User: A loop tryptophan with tyrosines close by marks this site on elongation factor P hydroxylase from Bacteriovoracales. What does a 69-residue minibinder need there?

Target: MKFKIEDLQSIFHKTFREEYQTRLEFGHHEPFYQAAPEKGLENIIFSREDFFASGLHEIAHWCLAGDKRRKLDDYGYWYSPDDRDKEKQALFEKVEVKPQAIEKAFCIACTYPFKPSTDNHSLKDHDPSQFIFNINKQFKAYSRTKFPRRAELFIEALKQFYQK

Starting binder: MKKEFTYEDYIKLNAEYGEVLSNLLKAKKKGGKGSEKKIKKYKKQKKKIRKKLRENAIAILKIYLEYLL

Here is the predicted structure of the unmutated complex.
């Protein structure tokens, strides 16, 4: 299999485990970030099941998260895909633009297809076109200037492994 | 009038959720009749906390926007 979660885990650990005291772990029902409960222990990114795309998604969020956010346990936005609230959907898409622009860069770096995470089963008439446009606009802006530092490091690490 | 859901409220509720998840995992690993009662209790607590977090999802999303910027 060309895209193995063990390779993604290894690349993440080689890039970040020592400097950020953070490891990546797959095999969980839901994604979750656990801050180290005390000094000397590691932070843990828990990614969903054995899905490669989920790993890239969680790493993208982690690369964007600042120092304060990384000191806290993080169970996500508490957004429900079966929620009928258009305001909540708009806010969700707004917070997802930057992480998914970074995720797109990771996908390109490892030659994995990027698929925006836009689904909301309760808003069946929802048009994701503006969200997709905003992701691409943000990706271009990052590309013209720079991605966040950790994202730049991981893009390069992915390229070294997948694009030799 | 509903009180505003704050960053501190989120931090506290998020920590409570983490504790319930940890307790649920421990109970599942032990097994037995006593564990069945604890598992049911913790699942009920999990649902209750999830409901509170979802009820405040707009405030939580705004908190994330503030920290991402």
């Amino acid at each position: 299999m060309k895209f193995k979660i063990e390779d993604l885990q290894s690349i993440f650990h080689k890039t970040f485990r020592e400097e950020y005291q953070t490891r990546l772990e797959f095999g969980h029902h839901e994604p979750f970030y656990q801050a180290a409960p005390e000094k000397g222990l590691e932070n843990i990114i828990f990614s969903r099941e054995d899905f490669f795309a989920s790993g890239l998604h969680e790493i993208a969020h982690w690369c964007l998260a600042g120092d304060k956010r990384r000191k806290l346990d993080d169970y996500g936005y508490w957004y429900s895909p079966d929620d009928r609230d258009k305001e909540k959907q708009a806010l969700f898409e707004k917070v997802e633009v930057k992480p998914q622009a970074i995720e797109k860069a990771f996908c390109i770096a490892c030659t994995y297809p990027f698929k925006p995470s836009t689904d909301n089963h309760s808003l069946k008439d929802h048009d994701p076109s503006q969200f997709i446009f905003n992701i691409n606009k943000q990706f271009k802006a990052y590309s013209r200037t720079k991605f966040p530092r950790r994202a730049e490091l991981f893009i390069e690490a992915l390229k070294q492994f997948y694009q030799k | 009038m509903k009180k505003e859901f704050t960053y501190e409220d989120y931090i506290k509720l998020n920590a409570e959720y983490g504790e319930v998840l940890s307790n649920l995992l421990k109970a599942k690993k032990k097994g037995g009749k006593g564990s069945e009662k604890k598992i049911k209790k913790y699942k009920k607590q999990k649902k209750k906390i999830r409901k509170k977090l979802r009820e405040n999802a707009i405030a939580i999303l705004k908190i994330y926007l503030e920290y991402l910027l």

Model: Every structure and binding effect here is a computational prediction, with no experimental measurement behind it. The starting binder, our current lead, lays two helices against the target's Leu72 to Trp78 loop and its Glu87 to Val95 helix.

User: The first round swaps in R50K and L53Y on binder helix 2. Both old residues touch target Trp78, and Arg50 forms a salt bridge with target Glu30. Is affinity gained or lost?

Model: Neither, by prediction, so the lead stays. Lysine keeps the positive charge and the bridge, and both new residues still meet Trp78, which may explain the tie.

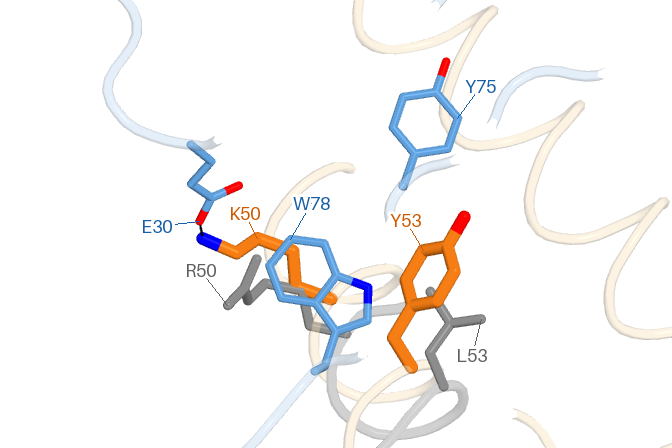
R50K and L53Y beside target Glu30, Tyr75 and Trp78, with old side chains gray, new ones orange and target residues blue. Only one of the repeated predictions is pictured each time, with dashes for its possible hydrogen bonds; the text follows the consensus of the predictions, so the two can differ.

User: Suppose R50L and L65D go in. Binder Arg50 has that bridge, and Leu65 rests on target Lys94 and Val95. What happens?

Model: Predicted binding weakens, and no reliable pose emerges. Losing the bridge or putting a charge against valine could each be responsible.

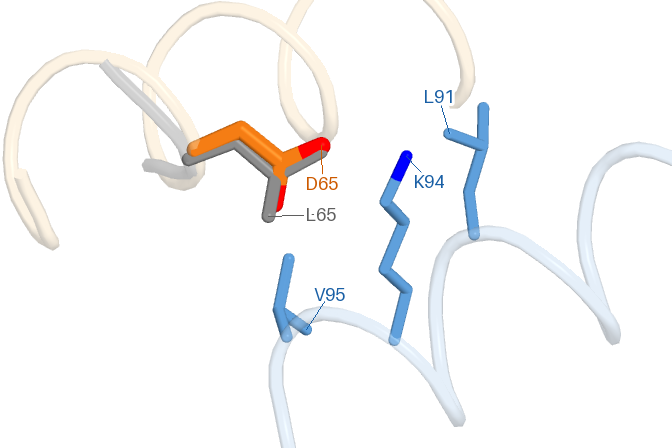
L65D laid onto the earlier pose, near target Leu91, Lys94 and Val95.

User: Binder Gly18 hydrogen-bonds through its backbone to target Tyr75, and Leu68 touches target Arg69. Do G18A and L68E bind more poorly, as my colleague thinks?

Model: Yes, the predictions agree. The binder's placement is uncertain, so contacts cannot explain the loss.

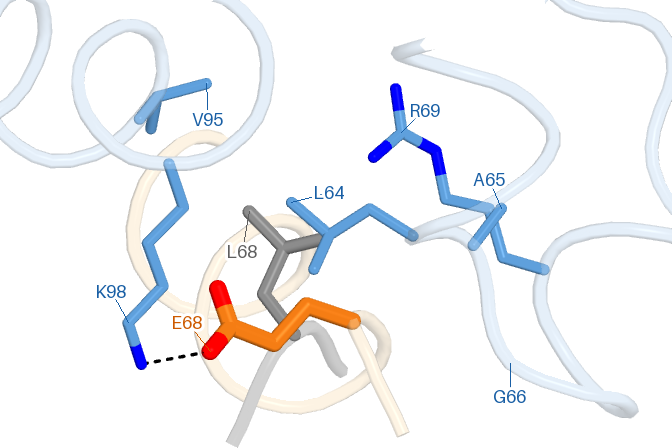
L68E near target Leu64, Arg69, Val95 and Lys98.

User: Do L61F and L65F gain or lose affinity? Binder Leu61 nestles among target Tyr77, Leu91, Phe92 and Val95, one helical turn from the binder's Leu65.

Model: They lose a great deal of predicted affinity, with no dependable pose. Both swaps are hydrophobic, but two rigid rings may be too bulky here.

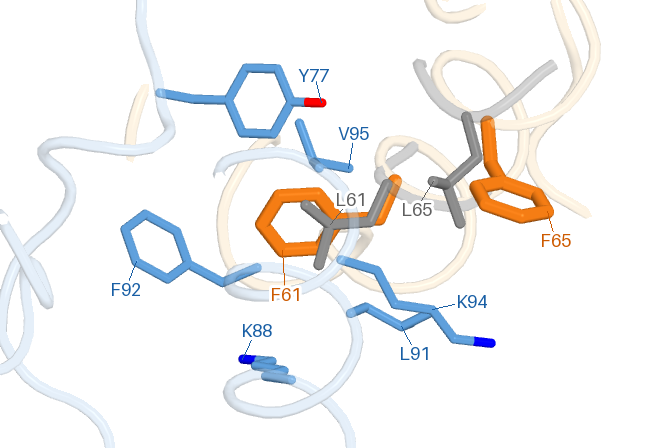
L61F and L65F among target Tyr77, Leu91, Phe92 and Val95.

User: Suppose we introduce Y7M and L61E. Binder Tyr7 only grazes target Leu72, while Leu61 fills that hydrophobic patch.

Model: Binding is expected to weaken sharply, and the pose is unresolved. Burying glutamate's charge is a plausible cause, though that swap is not isolated.

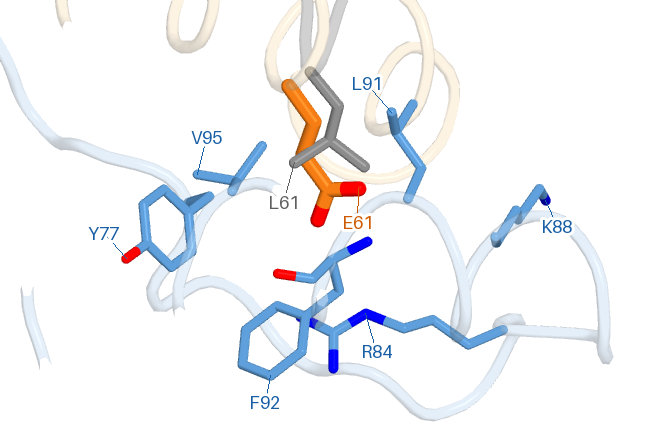
L61E among target Tyr77, Leu91, Phe92 and Val95.

User: My colleague expects poorer binding from N14L and R50Q. Binder Asn14, on helix 1, touches target Tyr75 and bonds to the backbone of target Asp73; Arg50 pairs with target Glu30. Is that so?

Model: No, predicted binding is comparable, and the starting design remains the lead. Leu14 meets target Tyr75 and Trp78, and binder Tyr10 gains a hydrogen bond to Trp78. These may offset the lost backbone bond and salt bridge.

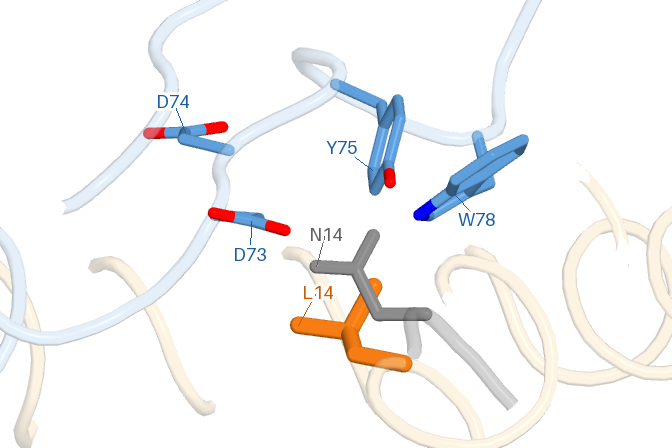
N14L beside target Asp73, Tyr75 and Trp78.

User: Is affinity gained or lost with N14M and Y17N? Binder Tyr17, a turn beyond Asn14, lies against target Tyr75 and Trp78.

Model: Computed affinity is lost, without a trustworthy pose. Small, polar asparagine may replace the aromatic packing poorly, although methionine could contribute too.

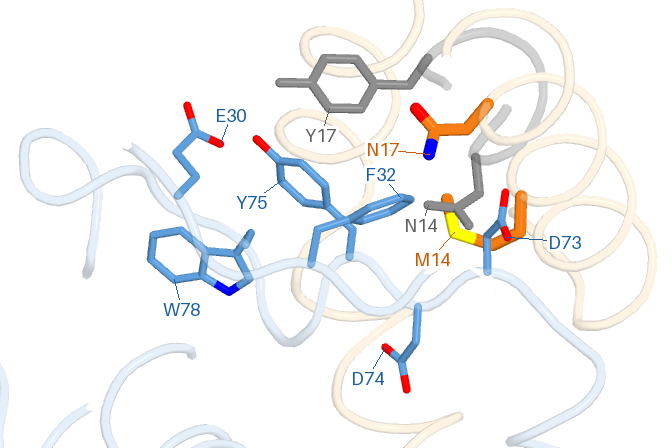
N14M and Y17N near target Phe32, Asp73, Tyr75 and Trp78.

User: Suppose the next round makes Y64K and L69F. Binder Tyr64 contacts target Arg69 and Tyr77 and hydrogen-bonds to Asp74 and the Gly76 backbone. The binder's terminal Leu69 has no steady partner.

Model: Predicted binding improves, and this becomes the current lead. Lys64 forms a salt bridge with target Asp74 and touches Val95. The pose shifts, bringing binder Tyr10 and Asn14 onto Asp74, while binder Tyr17 and Arg50 leave target Trp78. Engaging that aspartate may help, but neither swap can be credited alone.

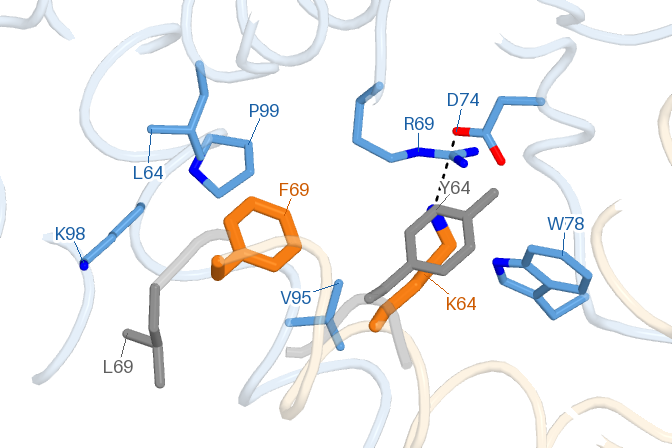
Y64K and L69F near target Arg69, Asp74 and Val95.

User: In this lead, binder Leu25 touches target His28 and Phe46, and Ala57 touches target Trp78 and Lys88. Are L25R and A57G the weaker choice, as my colleague believes?

Model: Yes, far weaker in the prediction, with no settled pose. Arginine may suit the aromatic surface badly, and glycine both removes packing and tends to destabilize helices.

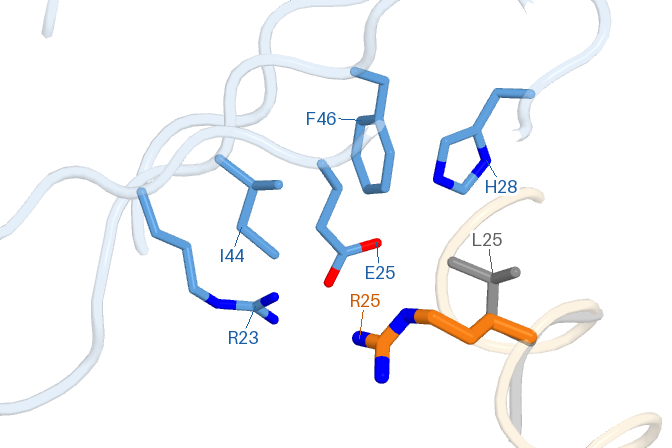
L25R laid onto the earlier pose, near target His28 and Phe46.

User: Do G18R and F69L gain or lose affinity? Binder Gly18 now bonds through its backbone to target Gln34, and Phe69 has no stable contact.

Model: They lose heavily in predicted affinity, even though Arg18 touches Gln34, bonds to the backbone of target Ala35 and pairs with Asp73. Binder Asn14 loses its hold on target Asp74 and Tyr75, so the long side chain may disturb how helix 1 sits.

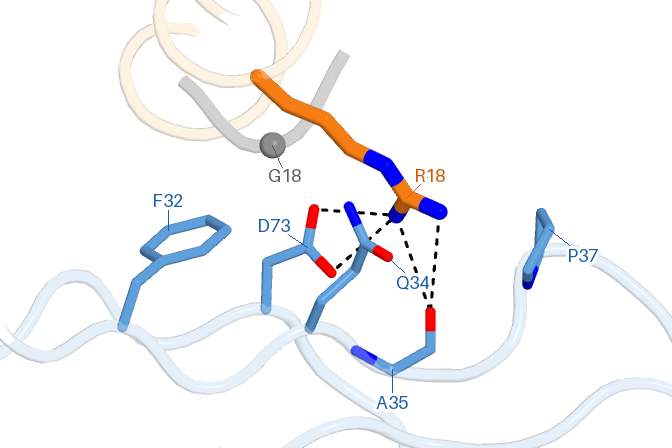
G18R beside target Gln34, Ala35 and Asp73.

User: Suppose N14K and I58G are made. Binder Asn14 contacts target Asp73, Asp74 and Tyr75, and Ile58 leans on target Glu87, Lys88 and Leu91.

Model: Modelled binding falls steeply, and no pose is convincing. Lysine might seem suited to the aspartates, but the pair probably sacrifices asparagine's hydrogen bond and isoleucine's packing.

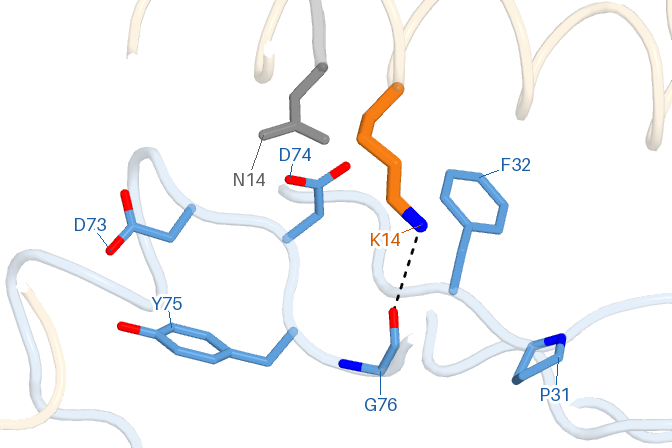
N14K near target Asp73, Asp74 and Tyr75.

User: Binder Leu53 now touches target Tyr75, and Phe69 still lacks a partner. My colleague thinks L53F and F69L bind more poorly. Do they?

Model: No, they are predicted to bind more strongly, and both enter the current lead. Phe53 reaches target Tyr75 and Trp78, Leu69 brushes target Lys98, and binder Leu61 gains Trp78 and Lys88. The broader ring may fit the aromatic loop better, though its effect is not isolated.

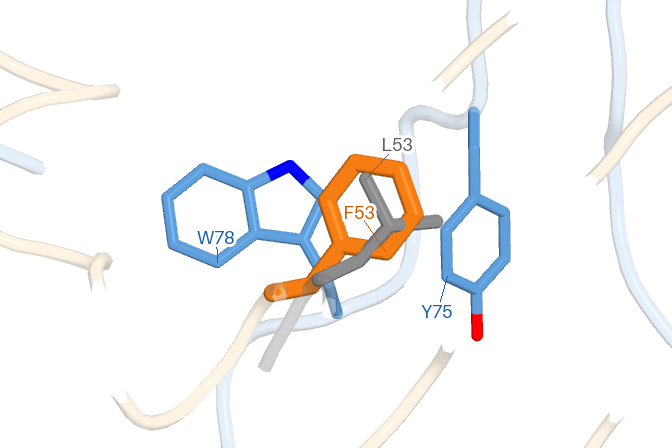
L53F beside target Tyr75 and Trp78.

User: Is affinity gained or lost with S22Q and F53V? Binder Ser22 scarcely reaches target Gln34, while Phe53 spans those two rings.

Model: Predicted affinity drops. Gln22 hydrogen-bonds to Gln34 and Val53 still touches both rings, so the contacts give no clear explanation. Valine's smaller surface and lower helix preference might matter.

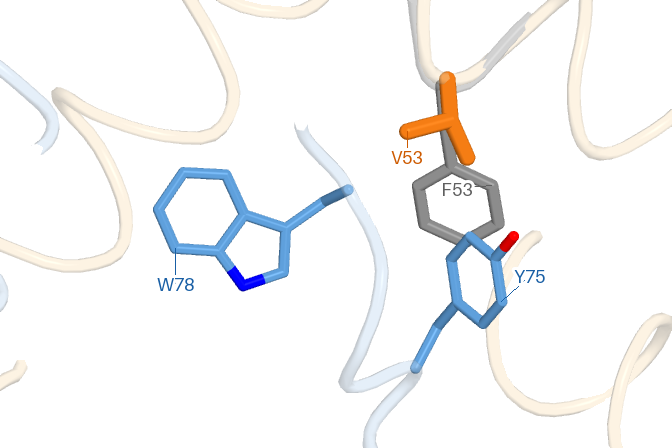
F53V beside target Tyr75 and Trp78.

User: Suppose we try A57L and L61D. Both old binder residues touch target Trp78 and Lys88, and Leu61 also meets Leu91 and Phe92.

Model: Binding is predicted to be much weaker. Leu57 contacts target Tyr79 instead, while Asp61 bonds to target Tyr77 but lies against Leu91 and Val95. A hydrogen bond probably cannot repay stripping water from a charge, and the larger residue at 57 may add strain.

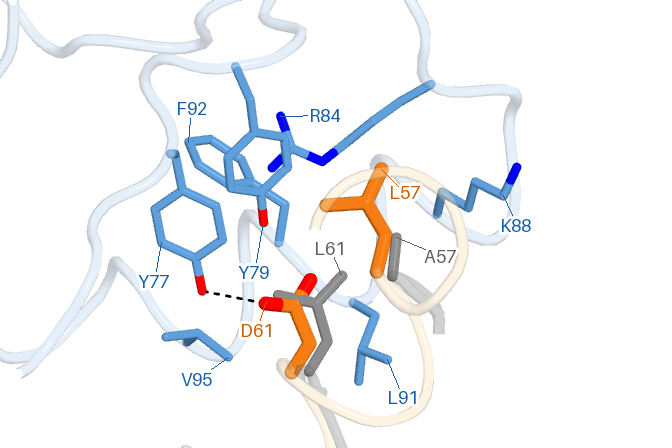
L61D and A57L among target Tyr77, Tyr79, Leu91 and Val95.

User: What about A57L with L21E, where binder Leu21 rests on target Phe32? My colleague expects poorer binding.

Model: The prediction agrees, by a wide margin. Glu21 holds no steady contact, and Leu57 meets target Tyr79, Arg84 and Lys88. Both A57L variants part binder Phe53 from target Trp78, which suggests crowding, though losing Phe32 may also cost.

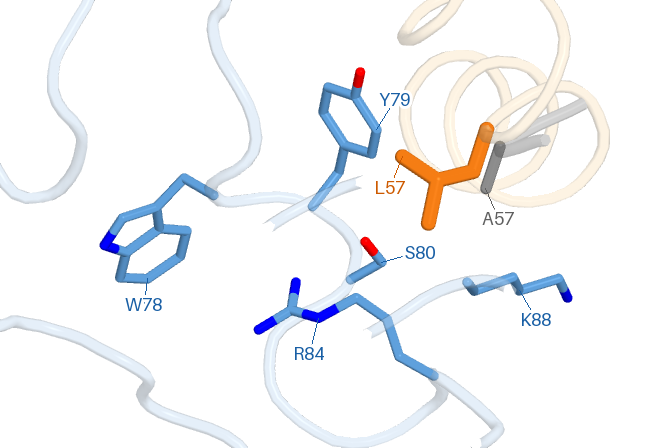
A57L near target Trp78, Tyr79, Arg84 and Lys88.

User: Do N14V and I58M gain or lose affinity? Binder Asn14 bonds to the backbone of target Tyr75, and Ile58 touches target Glu87 and Lys88.

Model: They lose computed affinity. Val14 adds target Phe32 and Met58 adds target Leu91, but asparagine's bond disappears, as does a salt bridge from binder Lys62 to Glu87. The added packing may not cover those polar losses.

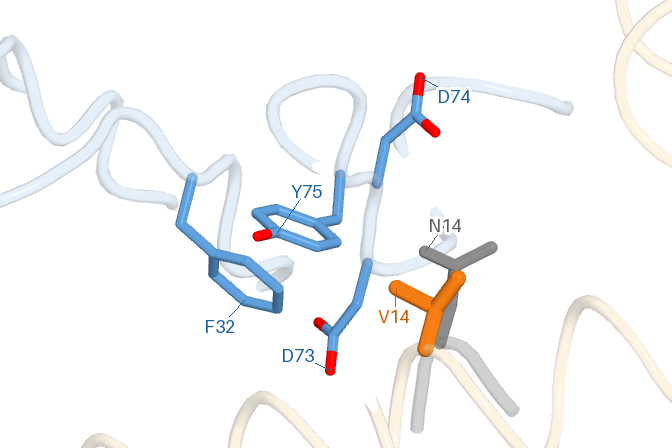
N14V beside target Phe32, Asp73, Asp74 and Tyr75.

User: Suppose L65I and L68F go in. Binder Leu65 touches target Lys94 and Val95, and Leu68 touches target Leu64 and Val95.

Model: Little change in binding is predicted, so neither is kept. Ile65 retains its partners and adds target Leu91, while Phe68 moves to target Arg69. This end seems to tolerate some hydrophobic variety.

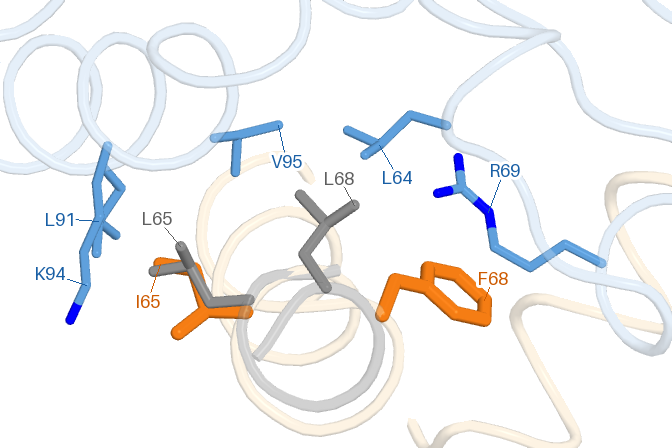
L65I and L68F near target Arg69, Leu91, Lys94 and Val95.

User: Binder Leu21 touches target Phe32, and Lys64 now steadily contacts only target Val95. Do L21H and K64Y bind more poorly, as my colleague supposes?

Model: No, predicted binding is stronger, making this the current lead. His21 meets target Phe32 and Phe46. Tyr64 hydrogen-bonds to target Asp74 and lies against Arg69, Gly76, Tyr77 and Val95. Binder Gly18 and Ser22 regain bonds to target Gln34, although contacts with Trp78 fall away. Since removing Tyr64 accompanied an earlier gain, its value may depend on the pose, or histidine may supply the benefit.

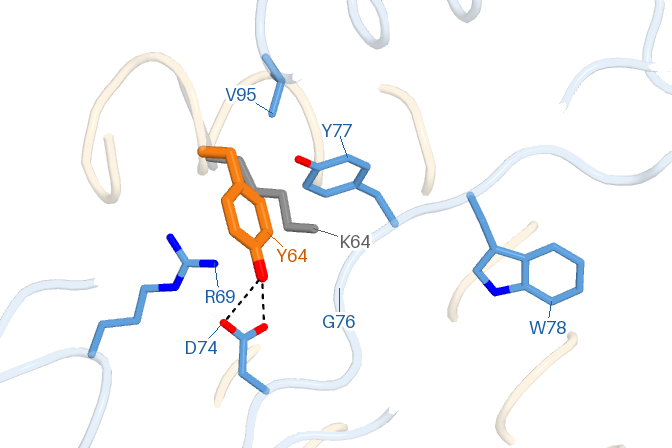
K64Y among target Arg69, Asp74, Gly76, Tyr77 and Val95.

User: Which design is best overall, and what does this target want?

Model: That last lead, which is predicted to bind far better than the start, with a confidently modelled interface. Its net swaps are L21H and L53F, since positions 64 and 69 reverted.

Final binder: MKKEFTYEDYIKLNAEYGEVHSNLLKAKKKGGKGSEKKIKKYKKQKKKIRKKFRENAIAILKIYLEYLL

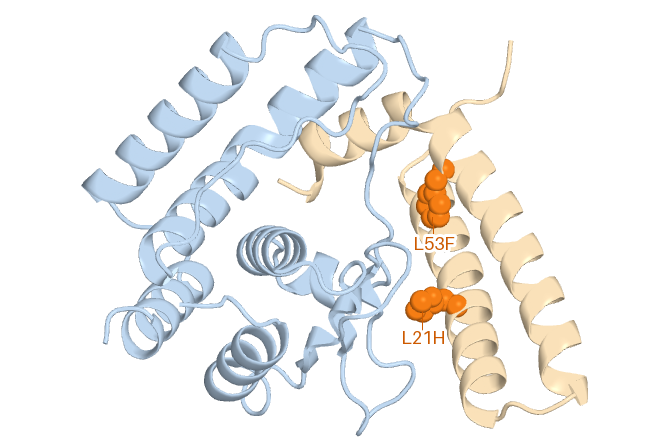
The final complex, with the target pale blue, the binder pale orange and side chains that differ from the start as orange spheres.

Because swaps come in pairs, preferences at single positions are inferences. On binder helix 1, the predictions favor Tyr17, His21 and Leu25 across the target's Phe32 and Phe46 surface. They also favor hydrogen bonds from binder Tyr10 and Asn14 to the target's Asp74 to Gly76 stretch, and from small Gly18 and Ser22 to target Gln34.

On helix 2, they favor aromatic Phe53 against target Tyr75, a compact Ala57, and aliphatic Ile58, Leu61 and Leu65 along the target's helix. Binder Tyr64 bonds to target Asp74, while Arg50 and Lys62 pair with target Glu30 and Glu87, though the Arg50 bridge appears replaceable.

The predictions disfavor variants with acids at binder positions 21, 61, 65 or 68, arginine at 25, glycine at 57 or 58, or extra bulk at 18, 57 or 61, even when the new side chain makes contacts of its own.